Substitutions in an antibody Fv against ribosomal protein L7Ae

The starting design was an antibody Fv whose loops lay across helices and a strand of ribosomal protein L7Ae from Eubacteriales. All structures and binding outcomes here were computed, not measured.

Target: MNQNLKNFYQLLGLSLRAGKLVVGETLCQKAIRMRKAKLVIISEEASPNTLKKFVNMCKYYKTDYVVVGSKEMLGRAVGKGSRTVLAVTDEGLKEALLKQLQNSEMPVRG

Starting design: VH: QVQLVQSGAEVKKPGASVKVSCKASGYRFRVSFMNWVRQAPGQGLEWMGWILPLISDTNYAQKVQGRVTMTADTSTSTAYMDLRSLRSDDTAVYYCARESQRLLWKGLDVWGQGTTVTVSS VL: DIVMTQTPLSLSVTPGQPASISCKSSQSLLLPNGSNALYWYLQKPGQPPQLLIYKASNRFSGVPDRFSGSGSGTDFTLKISRVEAEDVGIYYCMQQYDEPYTFGQGTKVEIK

Co-folded model of the target and the binder:
Amino acid sequence: MNQNLKNFYQLLGLSLRAGKLVVGETLCQKAIRMRKAKLVIISEEASPNTLKKFVNMCKYYKTDYVVVGSKEMLGRAVGKGSRTVLAVTDEGLKEALLKQLQNSEMPVRG
Amino acid sequence: QVQLVQSGAEVKKPGASVKVSCKASGYRFRVSFMNWVRQAPGQGLEWMGWILPLISDTNYAQKVQGRVTMTADTSTSTAYMDLRSLRSDDTAVYYCARESQRLLWKGLDVWGQGTTVTVSS
Amino acid sequence: DIVMTQTPLSLSVTPGQPASISCKSSQSLLLPNGSNALYWYLQKPGQPPQLLIYKASNRFSGVPDRFSGSGSGTDFTLKISRVEAEDVGIYYCMQQYDEPYTFGQGTKVEIK
């Protein structure tokens, strides 16, 4: 796993300890509907129904989201067993998380 | 390097169908929306729809609803756009274009080279 | 559908001089996070469109700093501080606020 992805998961753990991370489908749905969710993180291993539900909710509420990581990796990041959906409720932490994903997404040209 | 390579030009008669392919490389194909945009000769750009390959979820523009099917093969990282019941006003260059994940809101950031489809009697 | 209106539709510019293109949307493109779902593309002759500006004001990777975007809500502007020969082509604004995604009519930029 590259360093930017390691940093991403570490920031998720920090977000939880800071009280800025919502865990699980029910609480994340509520956070989206209340417009408290700033970034929704959906596991690549989410069922098609779960993925479609959250992608559609995020599009409707204009909430940023990402599809990344296994259920195990997301669970480890927050000190729990496997997790399918997380929501970040802080704009600053969202931007920091996005920066790590952006840096891991593109090959460096030089 | 992110790259989208499309199938070659097609000449079709009215009433026929065309299937354009778009082979992707260099990024996480499964989780990025693939969009199709067309451009009639001398005209502007017209969005046709997108597909999310991971779950084969689609959204089609009203103008082509009912005549278009967008599919994706994640094992080959290839998206397809099938347009049926062709009319002369479907003559256009057809582009595939990658949409970044919503988290980045970077729009349609990588485009294929385009596929010219000519519909003539 | 959100209508995107560009002005002017054609622009002839002396090399080294500035150019400015307006894009107006029929409704606000402002997202809850404070950014705008407005994008600028350049289509050079014989090429597919290429992204210049995302979220109204952010230059895409590799885009020269003579290109800048501004505006919010319904009114947006693309500026080229000093037009070069390689900037010739058709410029499009696009909104990604709601589906269907829609483009402006295009602005053809030529060198005098």
């Amino acid at each position: 796993m590259n360093q930017n992805l390691k940093n991403f998961y570490q920031l998720l753990g920090l977000s939880l300890r800071a009280g800025k991370l919502v865990v699980g489908e029910t609480l994340c749905q509520k956070a989206i509907r209340m417009r408290k969710a700033k970034l929704v993180i959906i596991s690549e291993e989410a069922s098609p129904n779960t993925l479609k539900k959250f992608v559609n909710m995020c599009k409707y509420y204009k909430t940023d989201y990402v599809v990344v990581g296994s259920k195990e990796m997301l669970g480890r990041a927050v000190g729990k067993g496997s997790r399918t959906v997380l929501a970040v409720t802080d704009e600053g932490l969202k931007e920091a998380l996005l920066k790590q994903l952006q840096n891991s997404e593109m090959p460096v040209r030089g | 390097q992110v790259q989208l390579v499309q199938s070659g030009a097609e000449v079709k008669k009215p009433g026929a169908s065309v299937k354009v392919s778009c082979k992707a490389s260099g990024y996480r194909f499964r989780v990025s929306f693939m969009n199709w945009v067309r451009q009639a000769p001398g005209q502007g750009l017209e969005w046709m729809g997108w597909i999310l390959p991971l779950i084969s979820d689609t959204n089609y523009a009203q103008k082509v609803q009912g005549r278009v099917t967008m599919t994706a093969d994640t094992s080959t990282s290839t998206a397809y756009m099938d347009l049926r019941s062709l009319r002369s006003d479907d003559t256009a260059v057809y582009y595939c274009a990658r949409e970044s994940q919503r988290l980045l809101w970077k729009g349609l950031d990588v485009w294929g080279q385009g596929t010219t489809v000519t519909v003539s009697s | 559908d959100i209508v995107m209106t560009q002005t002017p539709l054609s622009l002839s510019v002396t090399p080294g001089q500035p150019a400015s293109i307006s894009c107006k949307s029929s409704q606000s493109l402002l997202l809850p996070n404070g950014s705008n779902a407005l994008y600028w593309y350049l289509q050079k002759p014989g090429q597919p469109p290429q992204l210049l500006i995302y979220k109204a004001s952010n230059r895409f990777s590799g885009v020269p700093d003579r290109f800048s975007g501004s505006g919010s809500g319904t009114d947006f502007t693309l500026k080229i501080s000093r037009v070069e020969a390689e900037d010739v082509g058709i410029y499009y604004c696009m909104q990604q606020y709601d589906e269907p995604y829609t483009f402006g009519q295009g602005t053809k930029v030529e060198i005098k």

Numbering runs sequentially along each chain. Binder residues carry VH or VL, and all others belong to the target.

In CDR-H1, VH R28 and VH R30 formed salt bridges with E44. CDR-H2 covered the helical patch of P48, L51 and K52, while CDR-H3 ran along the strand from Y65 to V67. CDR-L3 paired VL D98 with K62 and VL E99 with K59.

The first step was VH L54F/R102F. The leucine, in CDR-H2, had rested on L51, and the arginine, in CDR-H3, against Y65 and the like-charged K59. I would call the pair neutral for predicted binding, and the starting design stayed. The pose shifted, with VH F54 still on L51 and VH F102 reaching V68, L101 and E105. The rearrangement may have exchanged one fit for another of similar worth.

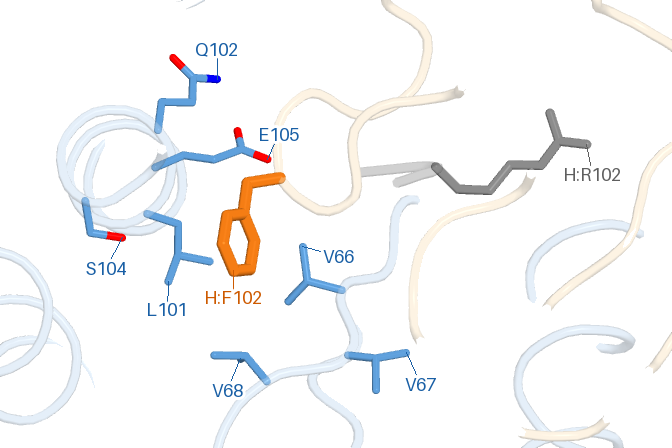
VH R102F near target V68, L101 and E105, with the old binder laid onto the new pose, the old side chain gray, the new one orange and target residues blue. Each close-up shows one of several predicted models, with close polar atoms joined by dashes; a bond that most other predictions lack is treated as absent in the text.

Next, VH D57L replaced a CDR-H2 aspartate that lay against K52 and formed a salt bridge with it. The modelled interface became far stronger, making this the best design so far. Leucine kept the contact without the charge pairing, and VH R102 left Y65. Lysine has a long hydrocarbon stem, and covering it with leucine probably cost less than stripping water from a carboxylate.

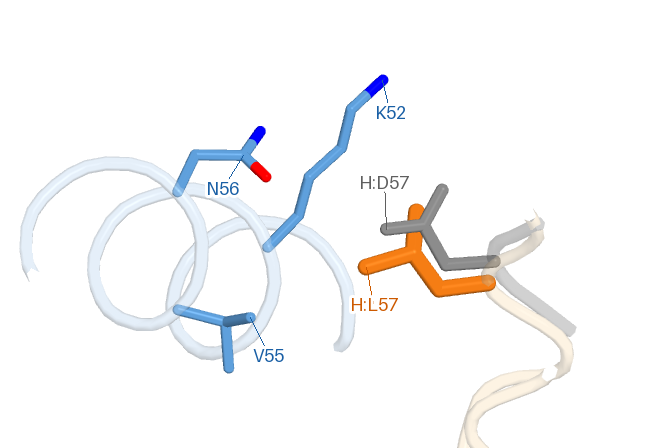
VH D57L beside target K52, V55 and N56.

In VH L54I/R102L, the outgoing leucine had touched E44 and L51, while the arginine by now only grazed V66. Introducing the pair gave tighter predicted binding, and both were carried forward. VH I54 kept the same partners, and VH L102 settled against V66 and L101. An aliphatic side chain plausibly suited that nonpolar patch, although neither substitution was tested alone.

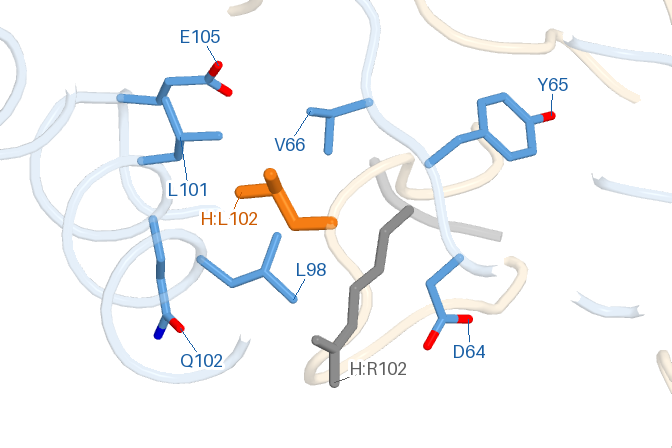
VH R102L with target V66, L98, L101 and E105.

VH F33D/E99T changed a CDR-H1 phenylalanine that leaned on K59 and a CDR-H3 glutamate that just brushed it. Computed binding moved neither up nor down, so the pair was set aside. VH D33 formed a salt bridge with K59, VH T99 had no lasting contact, and VH L57 picked up V55. The new charge pair may merely have repaid the lost packing.

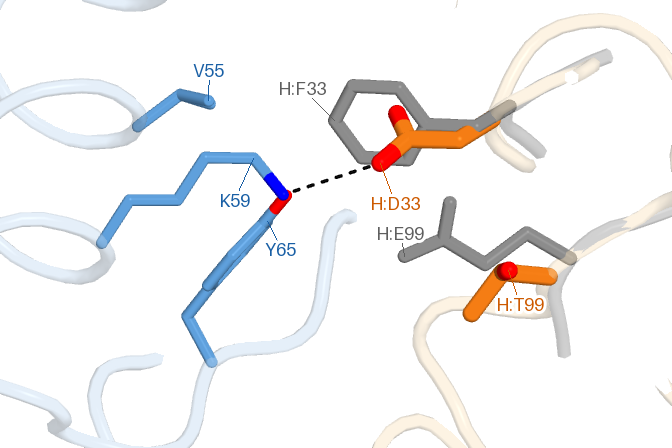
VH F33D/E99T with target V55, K59 and Y65.

VL Y97D/Y101N replaced two CDR-L3 tyrosines. The first had lain against K62 and hydrogen-bonded to it through the backbone, and the second had skimmed K59. I would call this a heavy loser for predicted binding, and it was dropped. VL D97 kept only the backbone bond, and VL N101 had no stable partner. VL D98 lost its salt bridge to K62 and VH I54 left E44, though VH L52 gained V55. A loosened hold on K62 was a likely cause, but either substitution could have contributed.

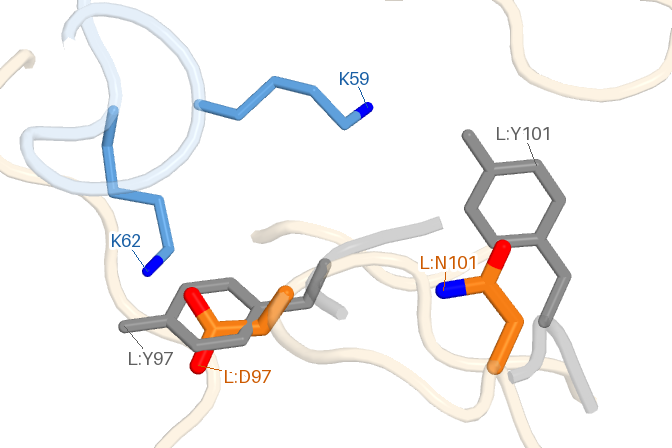
VL Y97D/Y101N with target K59 and K62.

VH L57D put aspartate back where leucine rested on K52. The modelled interface became weaker, so leucine stayed. The salt bridge returned, yet this position had now favored leucine in both directions, supporting the idea that the charge pair did not repay its desolvation cost.

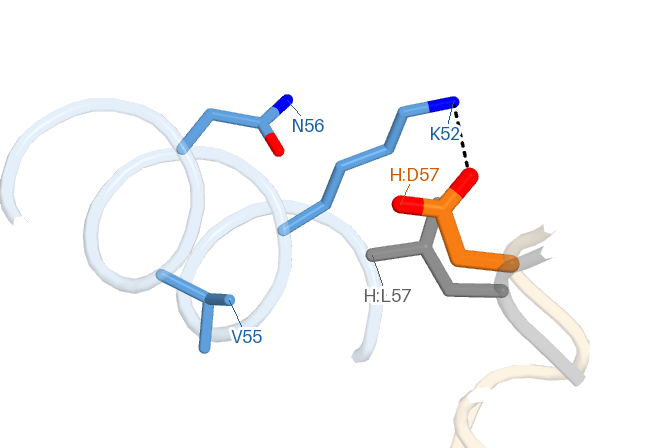
VH L57D beside target K52, V55 and N56.

VH G26M added a side chain at a CDR-H1 position with no persistent target contact. Predicted binding held steady, and glycine was retained. Methionine found no partner either, presumably because it sat outside the interface.

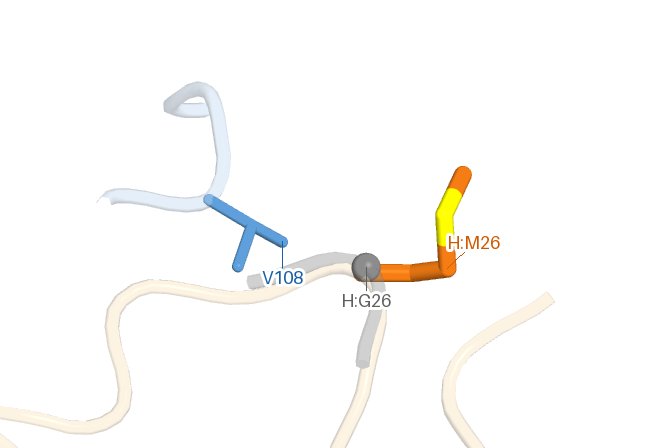
VH G26M with target V108.

VH F33P removed the aromatic ring lying on K59. In the model, binding stayed level with the best design so far, which remained in place. Proline made no lasting contact, while VH L57 gained V55. The ring's contact with K59 therefore seemed dispensable or easily offset.

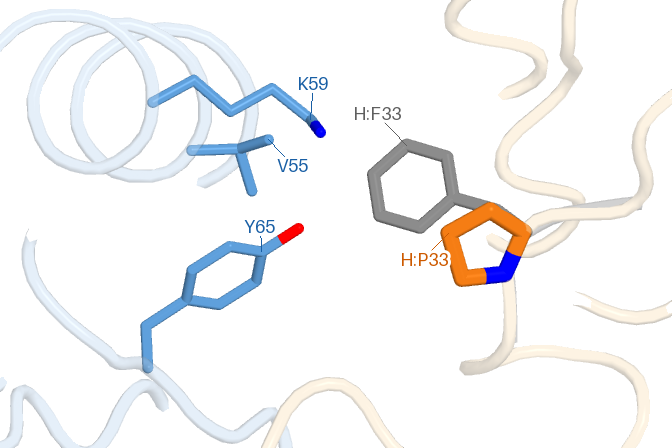
VH F33P with target V55, K59 and Y65.

The next step, VH I55M/R98F, changed a CDR-H2 isoleucine nestled among P48, L51 and K52, and an arginine at the base of CDR-H3 with no regular target contact. The pair was a loser for predicted binding by a wide margin and was discarded. Methionine kept the same neighbors and phenylalanine found none, while VH Y27 gained packing with E105 and VH W105 with D64. These contacts did not explain the loss. Methionine's flexibility or altered support for CDR-H3 might have mattered.

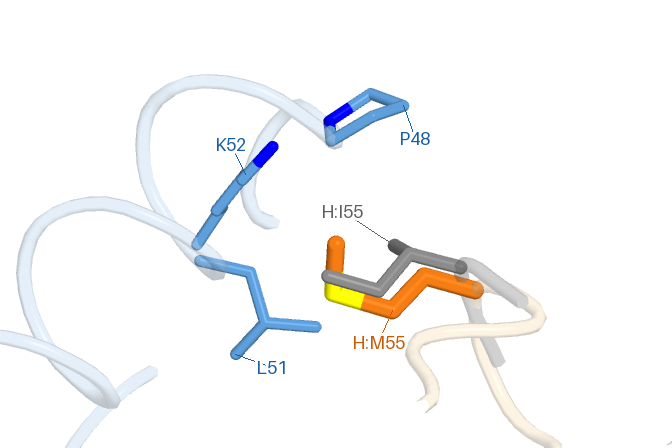
VH I55M among target P48, L51 and K52.

VH Q101M/W105H altered a CDR-H3 glutamine lying on V66 and a tryptophan lightly touching Q102. The computed interface became neither stronger nor weaker, and neither substitution was kept. VH M101 reached L101 and E105, but VH L102 lost L101, and VH H105 had no stable contact. One nonpolar side chain appeared to have taken over another's job.

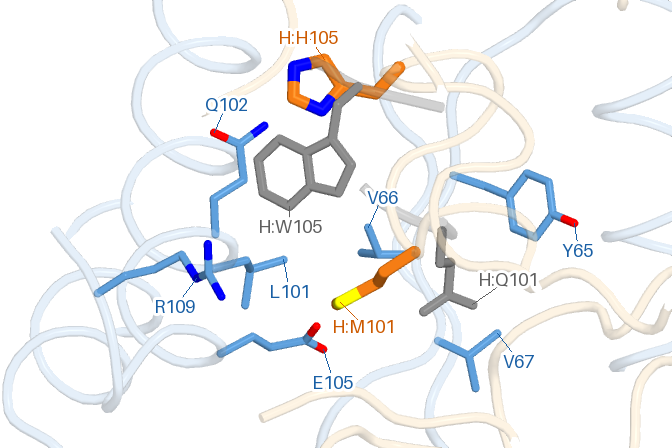
VH Q101M/W105H with target V66, L101, Q102 and E105.

VH W50Q/L103N replaced a CDR-H2 tryptophan pressed against K59 and a CDR-H3 leucine that by then had no firm contact. The result was tighter predicted binding, and this became the best design so far. VH Q50 hydrogen-bonded to K59, VH N103 grazed Q102, and VH F33 moved from K59 to V55. Giving the lysine a polar partner may have helped, as may removing an idle nonpolar side chain, but the effects could not be separated.

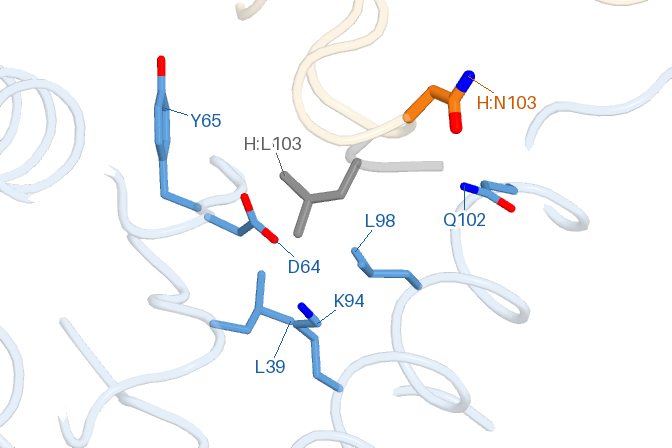
VH L103N with target D64, Y65, L98 and Q102.

VH L57I came together with VL Y97F, where the leucine had covered K52 and the tyrosine K62. Modelled binding moved downward, and the pair was rejected. Isoleucine touched K52 and V55, and phenylalanine preserved both the packing and the backbone bond to K62. VH Q101 gained a hydrogen bond to the V67 backbone, while VH L104 lost L98. The contacts offered no clear cause, though isoleucine's branching or the missing hydroxyl may have mattered.

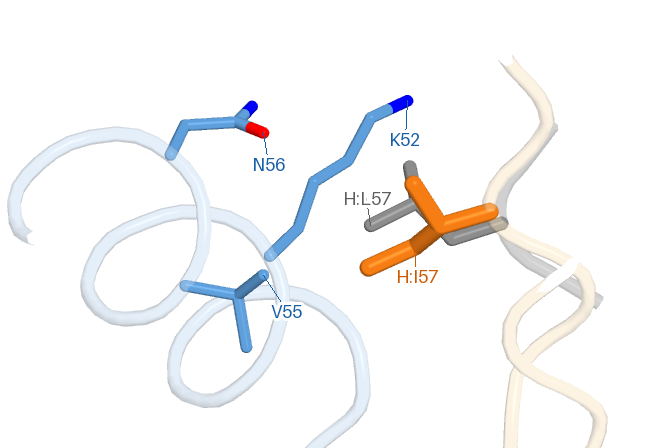
VH L57I beside target K52, V55 and N56.

VH F33W enlarged the ring now resting on V55. I would call it neutral for predicted binding, and phenylalanine stayed. Tryptophan lay against K59 and hydrogen-bonded to Y65, while VH R28 lost its packing with E105. Together with the aspartate and proline variants, this suggested a tolerant position.

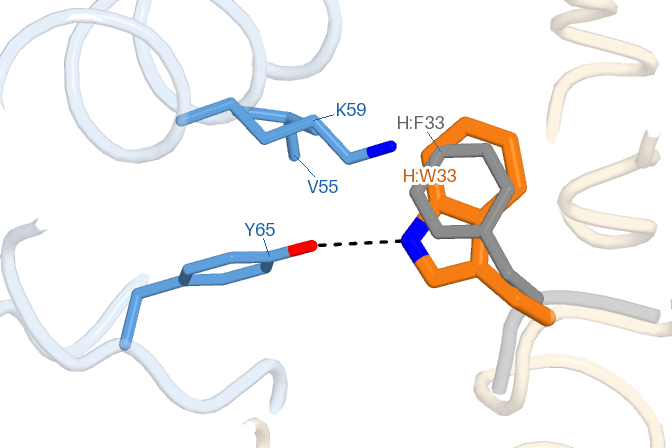
VH F33W with target V55, K59 and Y65.

VL E99D shortened the CDR-L3 acid paired with K59. The modelled interface was about as strong as before, and glutamate was retained. Aspartate made the same salt bridge, and VH F33 and VH L52 gained contact with K59 and V55, respectively. Either length of acid apparently sufficed.

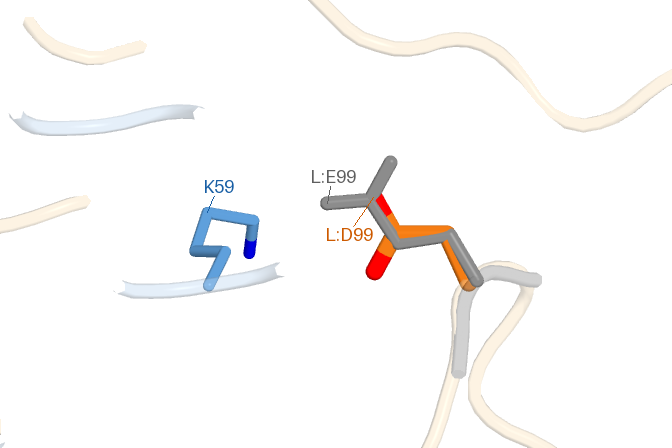
VL E99D with target K59.

VH N103Q lengthened the CDR-H3 amide that brushed Q102. Introducing it left predicted binding steady, so asparagine stayed. Glutamine made no lasting contact, suggesting that the light touch on Q102 had contributed little.

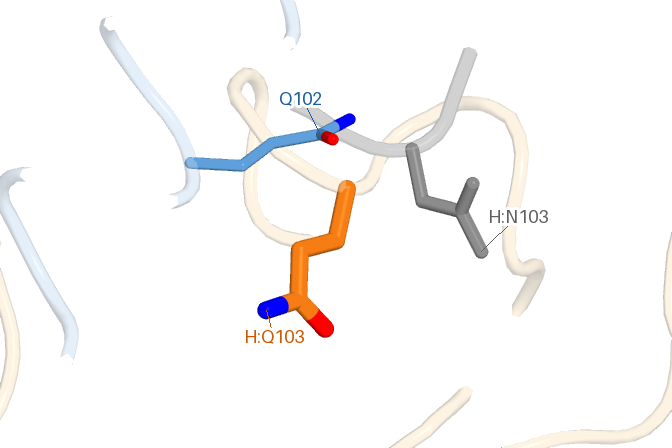
VH N103Q with target Q102.

VH L104R put a charge in place of a CDR-H3 leucine lying against D64 and L98. Computed binding moved neither up nor down, and the substitution was not adopted. Arginine lay on Y65 instead, VH Q101 hydrogen-bonded to the V67 backbone, and VH L102 packed against Q102. The loop seemed able to compensate.

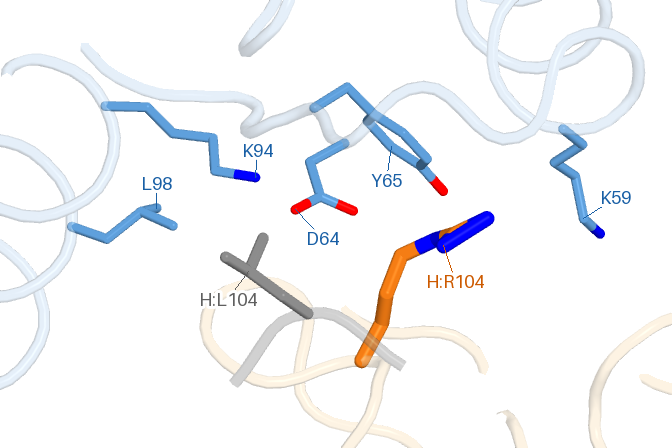
VH L104R with target D64, Y65 and L98.

The best design overall carried VH W50Q/L54I/D57L/R102L/L103N. It was predicted to bind far better than the start, with a confidently modelled interface.

Final design: VH: QVQLVQSGAEVKKPGASVKVSCKASGYRFRVSFMNWVRQAPGQGLEWMGQILPIISLTNYAQKVQGRVTMTADTSTSTAYMDLRSLRSDDTAVYYCARESQLNLWKGLDVWGQGTTVTVSS VL: DIVMTQTPLSLSVTPGQPASISCKSSQSLLLPNGSNALYWYLQKPGQPPQLLIYKASNRFSGVPDRFSGSGSGTDFTLKISRVEAEDVGIYYCMQQYDEPYTFGQGTKVEIK

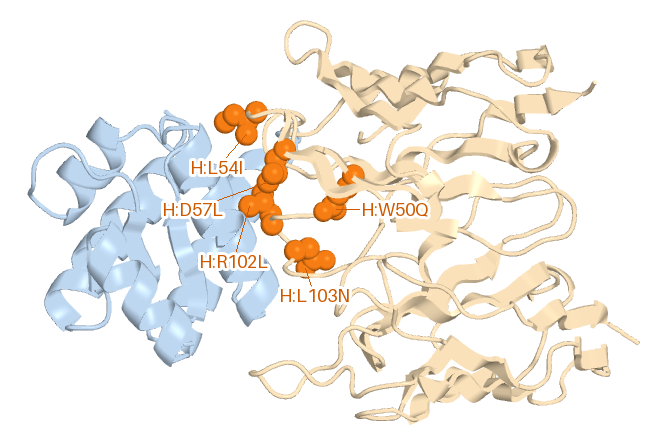
The whole final complex, with the target pale blue, the binder pale orange and the side chains that differ from the start as orange spheres.

For this target, the predictions favored aliphatic side chains on two patches: VH I54, VH I55 and VH L57 over P48, L51 and K52, and VH L102 over V66 and L101. Leucine at VH 57 had the clearest individual support. Around these patches, the favored design met charged residues with polar partners: VH R28 and VH R30 at E44, VH Q50 and an acid at VL 99 at K59, and VL D98 at K62, where VL Y97 added aromatic packing. A small amide suited VH 103, while VH 26, VH 33 and VH 104 tolerated change without benefit. The predictions argued against aspartate at VH 57, despite its salt bridge. On the evidence of paired substitutions only, they also favored leaving VH I55, VH R98, VL Y97 and VL Y101 undisturbed.